Substitutions in a minibinder against a Sphingomonas sanguinis GIY-YIG protein

The binder covers a surface made of a strand, the loop that follows it and a nearby helix. This patch is rich in arginine, with a histidine and a tyrosine among the charges. It belongs to a GIY-YIG domain-containing protein from Sphingomonas sanguinis, and the sequence here may be just one domain of that protein. All structures and changes in binding come from a model's predictions, and none is measured.

Target sequence: MIEAELQSLDFSLWAKIQLKHDRLRFDYKARPADRREGFVYAWVWTTSDGQAKEICYVGKAGGTLAARAGQHREGFKGNGRGGALAASIRPCLADGEMWVWARHSAEQEIFGQRVSLCASEELALFGRLKPSWNKLLPKR

Starting binder, a helical minibinder of 82 residues: SELRKILKEYFDKIKKKNGQHISPIDILDALEDFLQKQLDTGENPELAEALSPGEFQKIMDKLDKAAESGSPEDILKVFEKD

In silico complex, binder last:
């Protein structure tokens, strides 16, 4: 159900999130050096039987997915939003896997400039996917 | 490989900057941060060609094992194996 909905929205598996030496590592399942910019992504908790059970977090990358993954790694050690994500993900990784599903967002020409719609898509996905963690995180 | 050469050069910089008492886990963290920065910027096309999903995971697995030994020299051996 979760996987089918994400696939219908043109999301695909990008990486598995791991904890190594108390830090995030992204085990890439797609090319990590993808230079396209403008993505939306979801963190999906999957049990050991392979069933996607929960969409935990939705975000956007204005640049590349790799740059955004780096920001998550850097923030993971902090006390703000990154620290809250660390507190939330640790129990999930004890009992399953966390996967990143990503979509290259649509683009539109506005005032002669090519613009990613990733910010608009992220907002729509909050309503569509209702991720469980986003409302619980400290505000930016 | 070019990935191993780039990582070894950065490993040498980490050791030179930090002297003789940097832990293997701290070296691993610095190497991973360096790799992440290279992915973020895309400034090194040869690295981008070397960092397929499989190759990235292979090198990180080897570095994880080496760092668990408690000896920085084991990390250096990862760069010598090819």
């Amino acid at each position: 159900m979760i996987e089918a909905e994400l696939q219908s929205l043109d999301f695909s598996l990008w990486a598995k999130i791991q904890l190594k030496h108390d830090r995030l590592r992204f085990d890439y399942k797609a090319r990590p050096a993808d230079r396209r910019e403008g993505f939306v992504y979801a963190w999906v908790w999957t049990t050991s039987d392979g069933q996607a059970k929960e969409i935990c977090y939705v975000g956007k990358a204005g640049g590349t997915l790799a740059a955004r993954a780096g920001q998550h790694r850097e923030g993971f050690k902090g006390n703000g939003r990154g620290g809250a994500l660390a507190a939330s993900i640790r129990p999930c990784l004890a009992d399953g896997e966390m996967w990143v599903w990503a979509r290259h967002s649509a683009e539109q020409e506005i005032f002669g400039q090519r613009v990613s719609l990733c910010a608009s898509e992220e907002l729509a996905l909050f309503g569509r996917l209702k991720p469980s963690w986003n409302k619980l995180l400290p505000k930016r | 490989s070019e990935l191993r050469k780039i990582l070894k050069e950065y490993f040498d910089k980490i050791k030179k900057k930090n002297g003789q008492h940097i832990s293997p886990i701290d070296i691993l963290d610095a190497l991973e941060d360096f790799l992440q920065k290279q992915l973020d910027t895309g400034e090194n096309p040869e690295l981008a060609e070397a960092l397929s999903p499989g190759e990235f995971q292979k090198i990180m697995d080897k570095l994880d094992k080496a760092a668990e030994s408690g000896s920085p020299e084991d990390i250096l051996k990862v760069f010598e194996k090819d």

Each candidate is built from the working design, the best one so far, and compared with it. Substitutions are always in the binder.

Candidate 1 is I25V. Binder Ile25, in helix 2, rests against target His21. The candidate scores far below the starting design, which stays as the working design. The model cannot place this binder on the target with confidence, so there are no reliable contacts to explain why removing one carbon costs so much here.

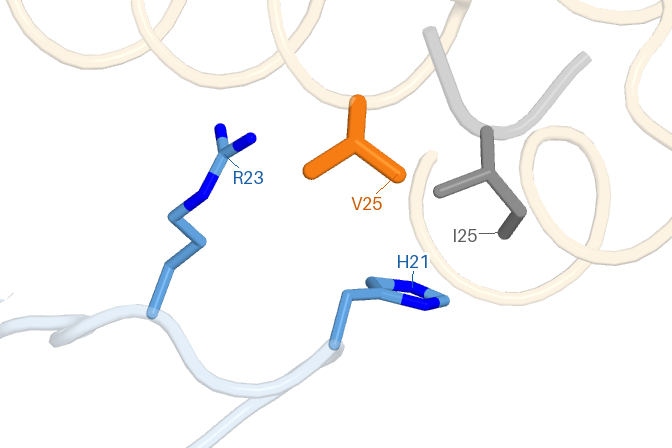
I25V near target His21 and Arg23, with the old side chain in gray, the new one in orange and target residues in blue. Dashes in these pictures mark polar contacts in a single prediction; the text counts only contacts that most of the models share.

Candidate 2 combines D40S, P53A and Q57N. In helix 2, binder Asp40 touches target Ala67 and hydrogen-bonds through its backbone to target Arg35. Binder Pro53, in helix 3, lies against the target loop from Lys29 to Pro32, and binder Gln57, in helix 4, touches target Asp27. The combination is predicted to bind much more tightly and becomes the working design.

Ser40 keeps the old contacts and adds a hydrogen bond to the backbone of target Ala66. Asn57 hydrogen-bonds to target Asp27 and the backbone of target Tyr28, while Ala53 has no lasting contact. The new hydrogen bonds plausibly outweigh the lost proline packing, but no single substitution can be given the credit.

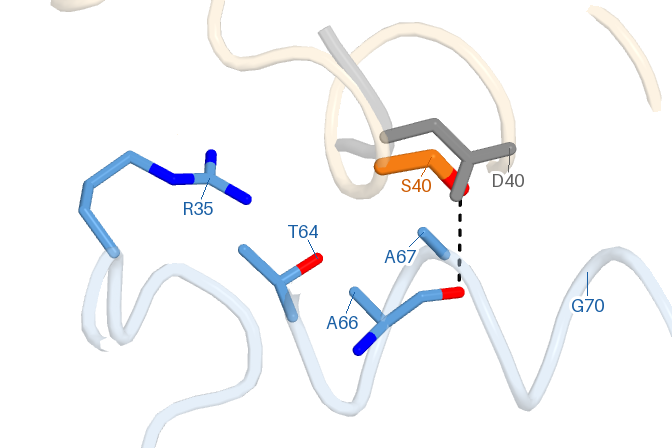
D40S with target Arg35, Thr64, Ala66, Ala67 and Gly70.

Candidate 3 is A67V, in helix 4, where the binder's alanine has no regular contact with the target. It is predicted to be beneficial, and the working design now carries D40S, P53A, Q57N and A67V. Val67 just grazes target His21. A little more nonpolar surface beside the histidine ring may help, though so faint a contact is a thin explanation.

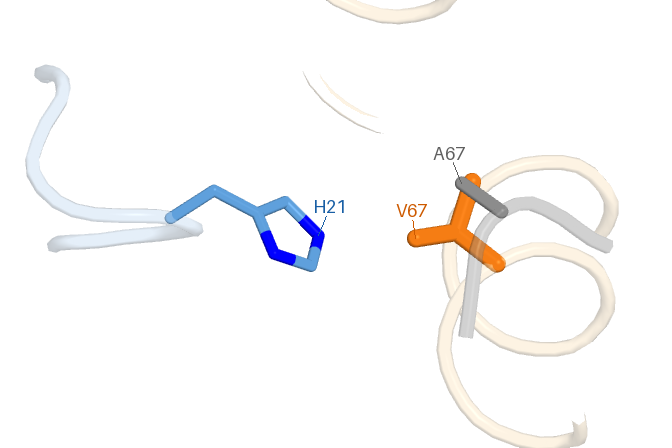
A67V with target His21.

Candidate 4 is S52P, in helix 3. Binder Ser52 sits against target Pro32 and hydrogen-bonds to the backbone of target Ala33. The substitution is computed to be strongly unfavorable and is dropped. Pro52 only brushes target Pro32, the bond to Ala33 is gone, and binder Ser40 loses its backbone bond to target Arg35. Proline has a rigid ring and no amide hydrogen, so it may distort helix 3 and unseat the binder from the loop.

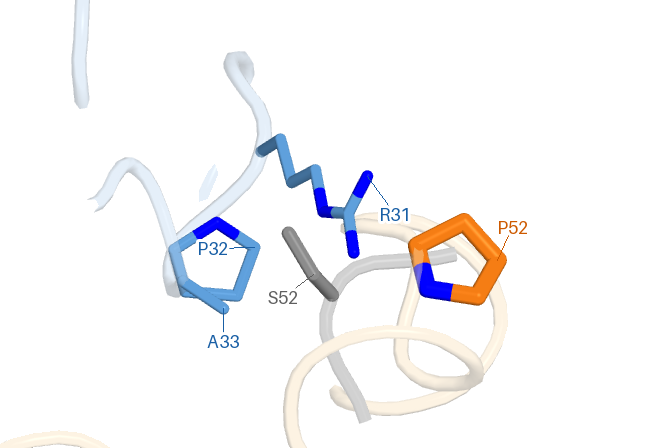
S52P with target Arg31, Pro32 and Ala33.

Candidate 5 brings together Q36E, P45A and L51I. Binder Gln36, in helix 2, hydrogen-bonds to target Tyr28 and the backbone of target Ala66, and lies against target Gly70. Binder Pro45 and Leu51, in helix 3, make no consistent target contact. The set scores far below the working design and is not kept.

Glu36 retains the bond to Tyr28 and forms a salt bridge with target Arg73, but leaves Ala66 and Gly70. Ala45 stays clear of the target, and Ile51 skims target Arg31. Along helix 2, binder Leu28, Asp33 and Leu39 lose contacts while binder Ile25, Asp26 and Asp29 gain others. That suggests a shifted helix, although the three substitutions cannot be separated here.

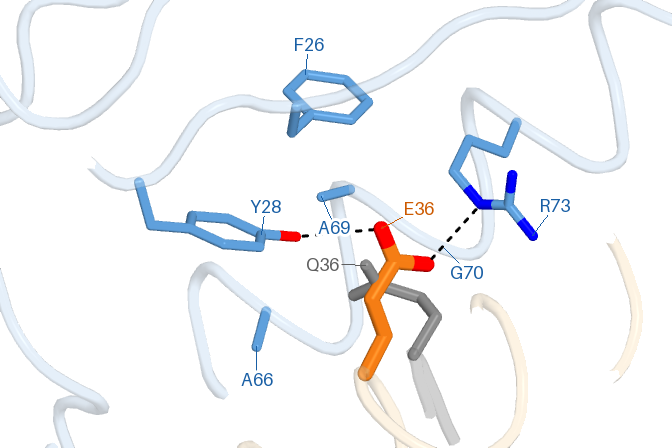
Q36E with target Phe26, Tyr28, Ala66, Ala69, Gly70 and Arg73.

Candidate 6 contains I25V, E49D and S52T. Binder Ile25 now touches target His21 only lightly, binder Glu49 in helix 3 pairs with target Arg31, and binder Ser52 contacts target Pro32 and Ala33. The result is predicted to be neutral, so the working design stands.

Val25 rests on His21, Asp49 keeps the salt bridge, and Thr52 grazes Pro32 without bonding to Ala33. Unless the substitutions offset one another, that hydrogen bond is dispensable, which points to proline itself as the trouble in S52P. The effect of I25V apparently depends on the surrounding sequence.

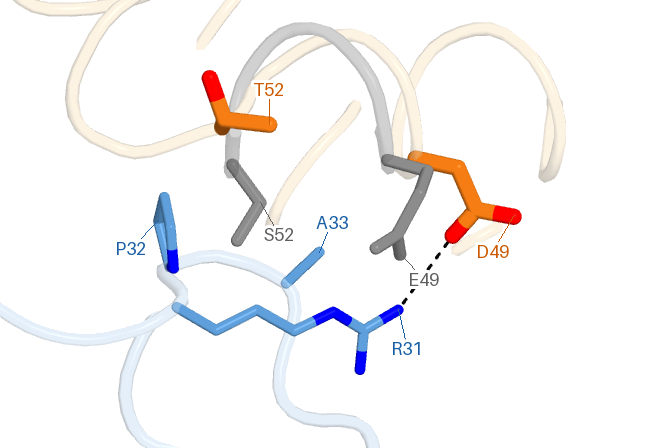
S52T and E49D with target Arg31, Pro32 and Ala33.

Candidate 7 is D64L, in helix 4. Binder Asp64 hydrogen-bonds to target His21 and forms a salt bridge with target Arg25. This variant is predicted to bind far more weakly and is set aside. Leu64 touches target Lys20 but can make neither polar interaction. Binder Leu28 also comes off His21, and binder Ser40 loses both its hydrogen bonds to the target. The carboxylate probably anchors this end of the interface in a way that a nonpolar side chain cannot.

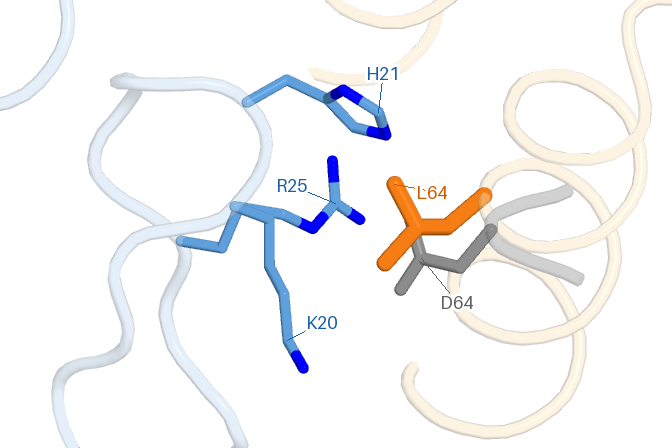
D64L with target Lys20, His21 and Arg25.

Candidate 8 groups D12F, Q36E and E68D. Binder Asp12 in helix 1 and Glu68 in helix 4 have no regular target partners, while binder Gln36 contacts target Tyr28, Ala66 and Gly70. The group is computed to be highly unfavorable and is discarded. Phe12 stays off the target, and Asp68 just reaches target His21. Glu36 trades all of glutamine's contacts for a salt bridge with target Arg73, and binder Leu39 parts from Tyr28. As the substitution shared with candidate 5, Q36E is the likeliest cause.

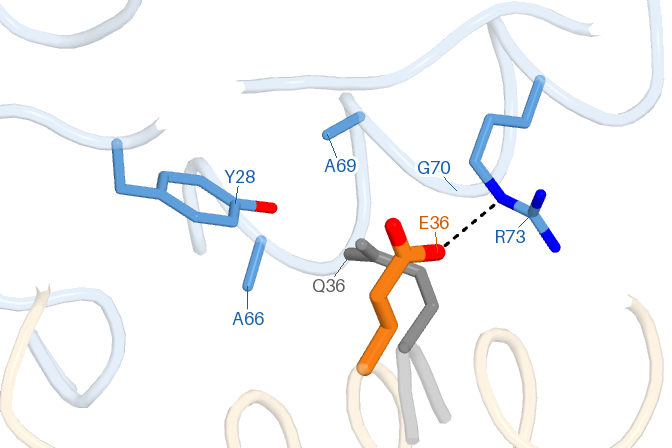
Q36E with target Tyr28, Ala66, Ala69, Gly70 and Arg73.

Candidate 9 is D33S, in helix 2, where the binder's aspartate bridges target Arg23 and Arg73. It scores level with the working design and is not adopted. Ser33 hydrogen-bonds to Arg73, and binder Asp29 adds a backbone bond to the same arginine. Binder Asp29 and Glu32 already supply negative charge here, which may make a third carboxylate redundant.

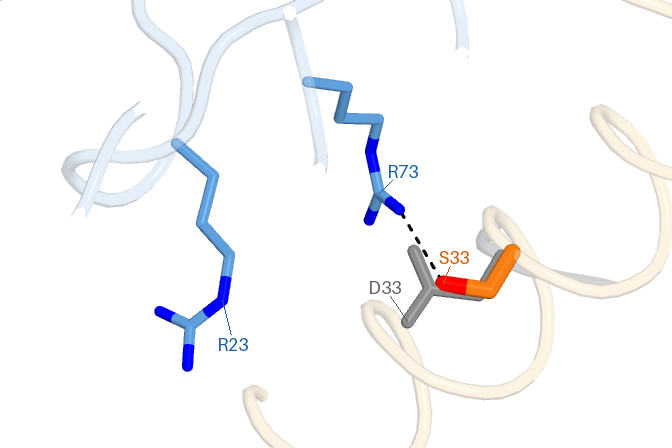
D33S with target Arg23 and Arg73.

Candidate 10 joins E49D, L51I and I59L. Binder Glu49 pairs with target Arg31, while binder Leu51 and, in helix 4, Ile59 have no lasting target contact. The candidate scores below the working design and is dropped. Asp49 reaches both target Arg31 and Arg35, Ile51 brushes target Pro32, and Leu59 stays away from the target. Binder Leu39 and Ser40 lose their backbone bonds to Arg35, so the extra salt bridge may come at the expense of the existing hold on that arginine.

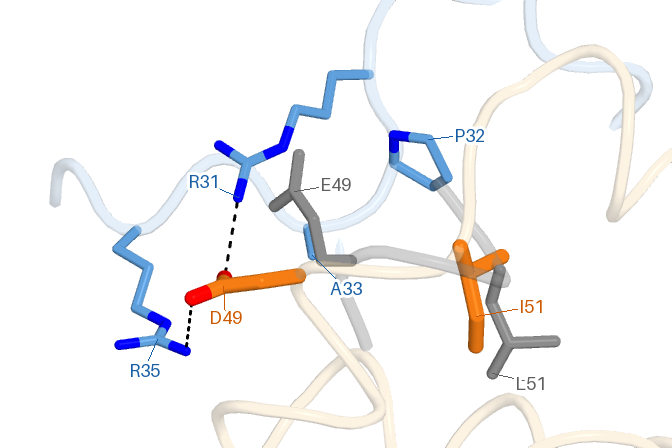
E49D and L51I with target Arg31, Pro32, Ala33 and Arg35.

Candidate 11 has D33S, Q36E and P45A. Binder Asp33 pairs with target Arg23 and Arg73, binder Gln36 holds target Tyr28, Ala66 and Gly70, and binder Pro45 has no regular partner. Together they are predicted to be strongly deleterious, and none is carried forward. Ser33 and Glu36 both engage Arg73, Ala45 remains out of contact, and glutamine's contacts vanish. Removing a neighboring negative charge does not rescue Glu36, so crowding of acidic residues is probably not the main problem.

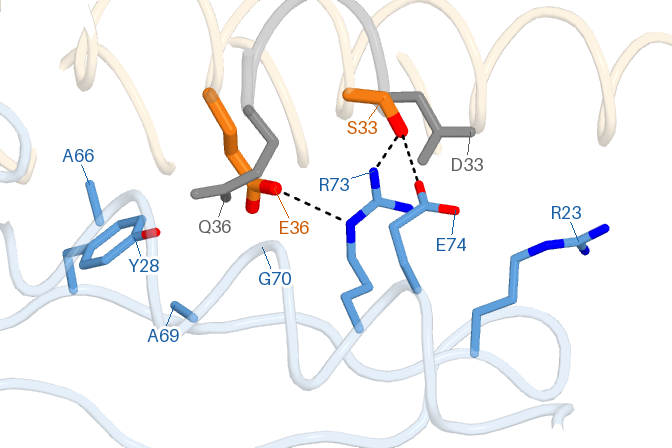
Q36E and D33S with target Arg23, Tyr28, Ala66, Ala69, Gly70, Arg73 and Glu74.

Candidate 12 is L51I alone, at a helix 3 position with no consistent target contact. Predicted binding is weaker, and leucine stays. Ile51 grazes target Pro32, binder Leu39 and Ala53 pick up contacts, and binder Asp33 comes near the like-charged target Glu74. These changes do not clearly explain the result. Isoleucine branches close to the backbone and may suit the helix less well, which could also contribute in candidate 10.

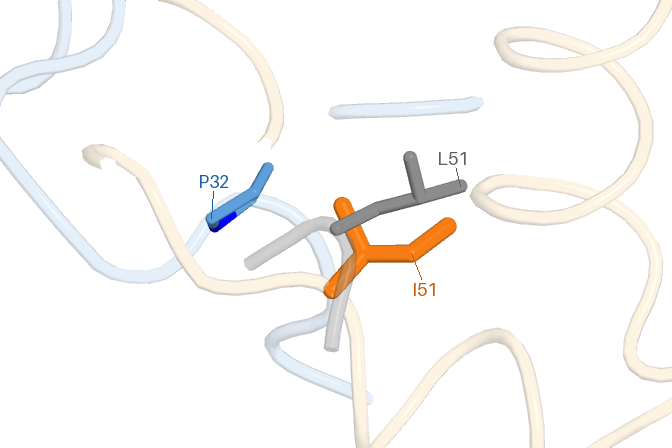
L51I with target Pro32.

Candidate 13 combines I25V, Q36E and E49D. Binder Ile25 lightly touches target His21, binder Gln36 spans target Tyr28, Ala66 and Gly70, and binder Glu49 pairs with target Arg31. It scores far below the working design, which is retained. Val25 contacts His21 and target Arg23, Asp49 keeps its salt bridge, and Glu36 is left with only target Arg73. Since I25V and E49D both appear in the neutral candidate 6, suspicion again falls on Q36E.

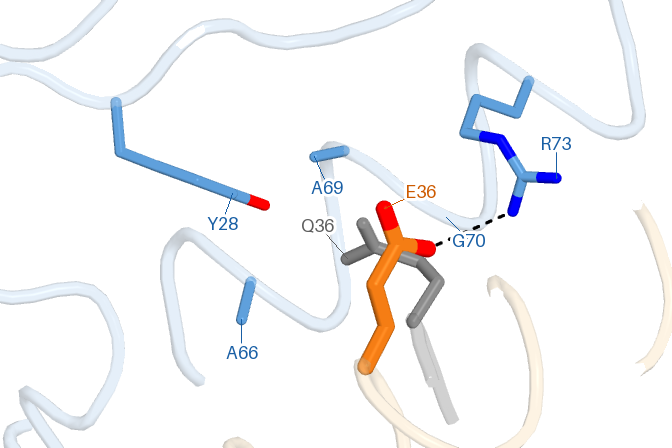
Q36E with target Tyr28, Ala66, Ala69, Gly70 and Arg73.

Candidate 14 carries P45A, E49D and K81Q. Of the three binder residues, only Glu49 has a regular partner, target Arg31. Lys81 lies in the binder's tail. The combination is computed to be unfavorable and is not kept. Ala45 brushes target Arg35, Asp49 still pairs with Arg31, and Gln81 stays off the target. The contacts change too little to account for the outcome.

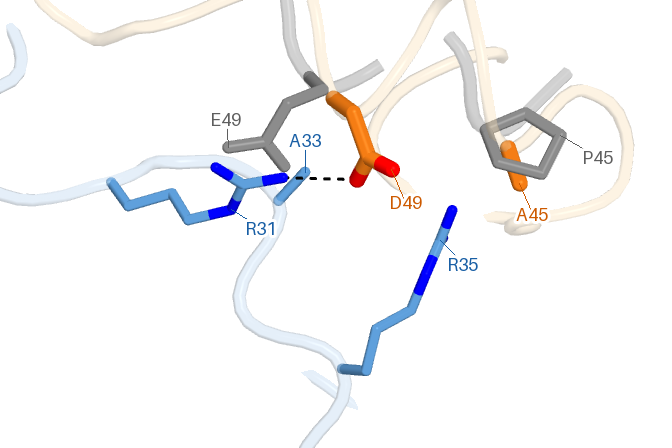
E49D and P45A with target Arg31, Ala33 and Arg35.

Candidate 15 is Q36E by itself, replacing the binder glutamine that contacts target Tyr28, Ala66 and Gly70. It is predicted to bind much more weakly, so glutamine stays. Glu36 keeps the hydrogen bond to Tyr28 and gains a salt bridge with target Arg73, but leaves Ala66 and Gly70, as in every candidate that contains it. Binder Asp29 loses its bridge to Arg73, and binder Asp33 its bridge to target Arg23.

This substitution alone is enough for a large predicted loss. Glutamine's amide can donate a hydrogen bond to a backbone carbonyl, whereas a charged glutamate cannot. The likely result is a side chain that turns toward the arginine and gives up its hold on the target helix.

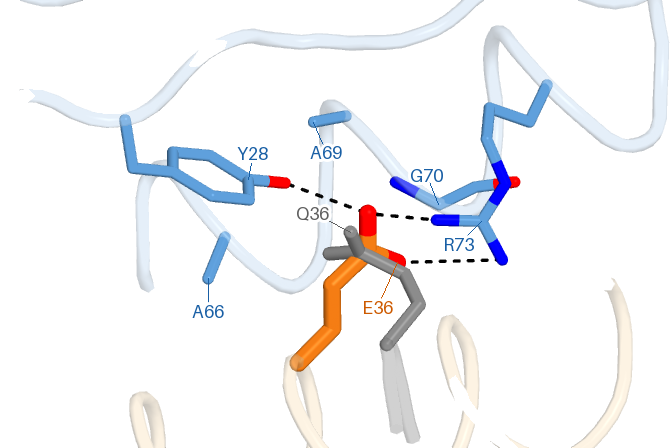
Q36E with target Tyr28, Ala66, Ala69, Gly70 and Arg73.

Candidate 16 is F56Y, in helix 4, where the binder's phenylalanine lies against target Tyr28. The substitution is predicted to be deleterious and is dropped. Tyr56 keeps that contact, and binder Leu39, Ala48 and Ala53 gain others, so the contacts offer no clear reason. The added hydroxyl finds no hydrogen-bond partner on the target and may be costly to bury.

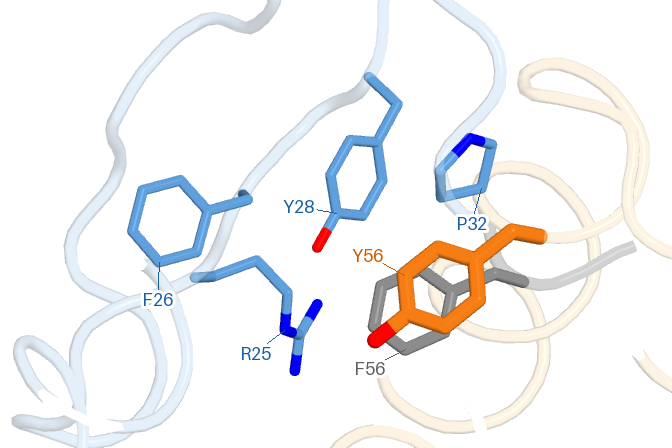
F56Y with target Arg25, Phe26, Tyr28 and Pro32.

The best design overall is candidate 3, with D40S, P53A, Q57N and A67V. It scores far above the starting design, and its interface is modelled with confidence.

Final binder sequence: SELRKILKEYFDKIKKKNGQHISPIDILDALEDFLQKQLSTGENPELAEALSAGEFNKIMDKLDKAVESGSPEDILKVFEKD

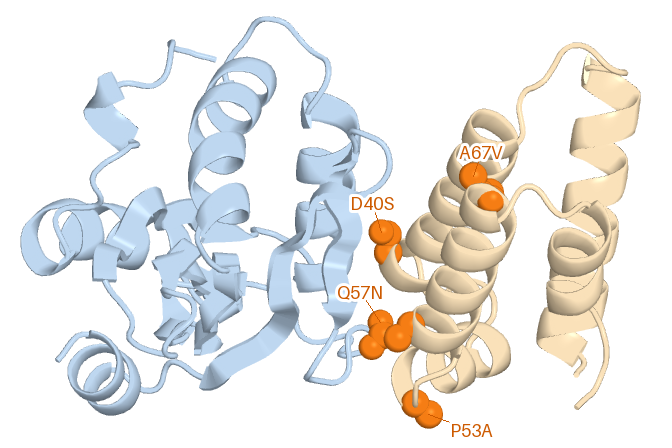
The final complex, with the target in pale blue, the binder in pale orange and side chains that differ from the start as orange spheres.

For this target, the predictions favor a binder with precisely placed polar groups. The clearest preferences are for glutamine at binder position 36, linking target Tyr28 to the backbone of target Ala66, and aspartate at position 64, holding target His21 and Arg25. Binder Asp29, Glu32 and Glu49 meet the target's arginines, while position 33 accepts aspartate or serine. The short polar side chains of binder Ser40 and Asn57 add hydrogen bonds to the target backbone, though they are favored only as a set with Ala53.

Nonpolar contacts complete the modelled interface: binder Leu28 and, lightly, Val67 at target His21, binder Leu39 and Phe56 at target Tyr28, and binder Met60 along target Arg25. The predictions argue strongly against glutamate at binder position 36, proline at 52 and leucine at 64, and also against isoleucine at 51 and tyrosine at 56. Even on this arginine-rich surface, they do not reward a new salt bridge that displaces a hydrogen bond to the target's backbone.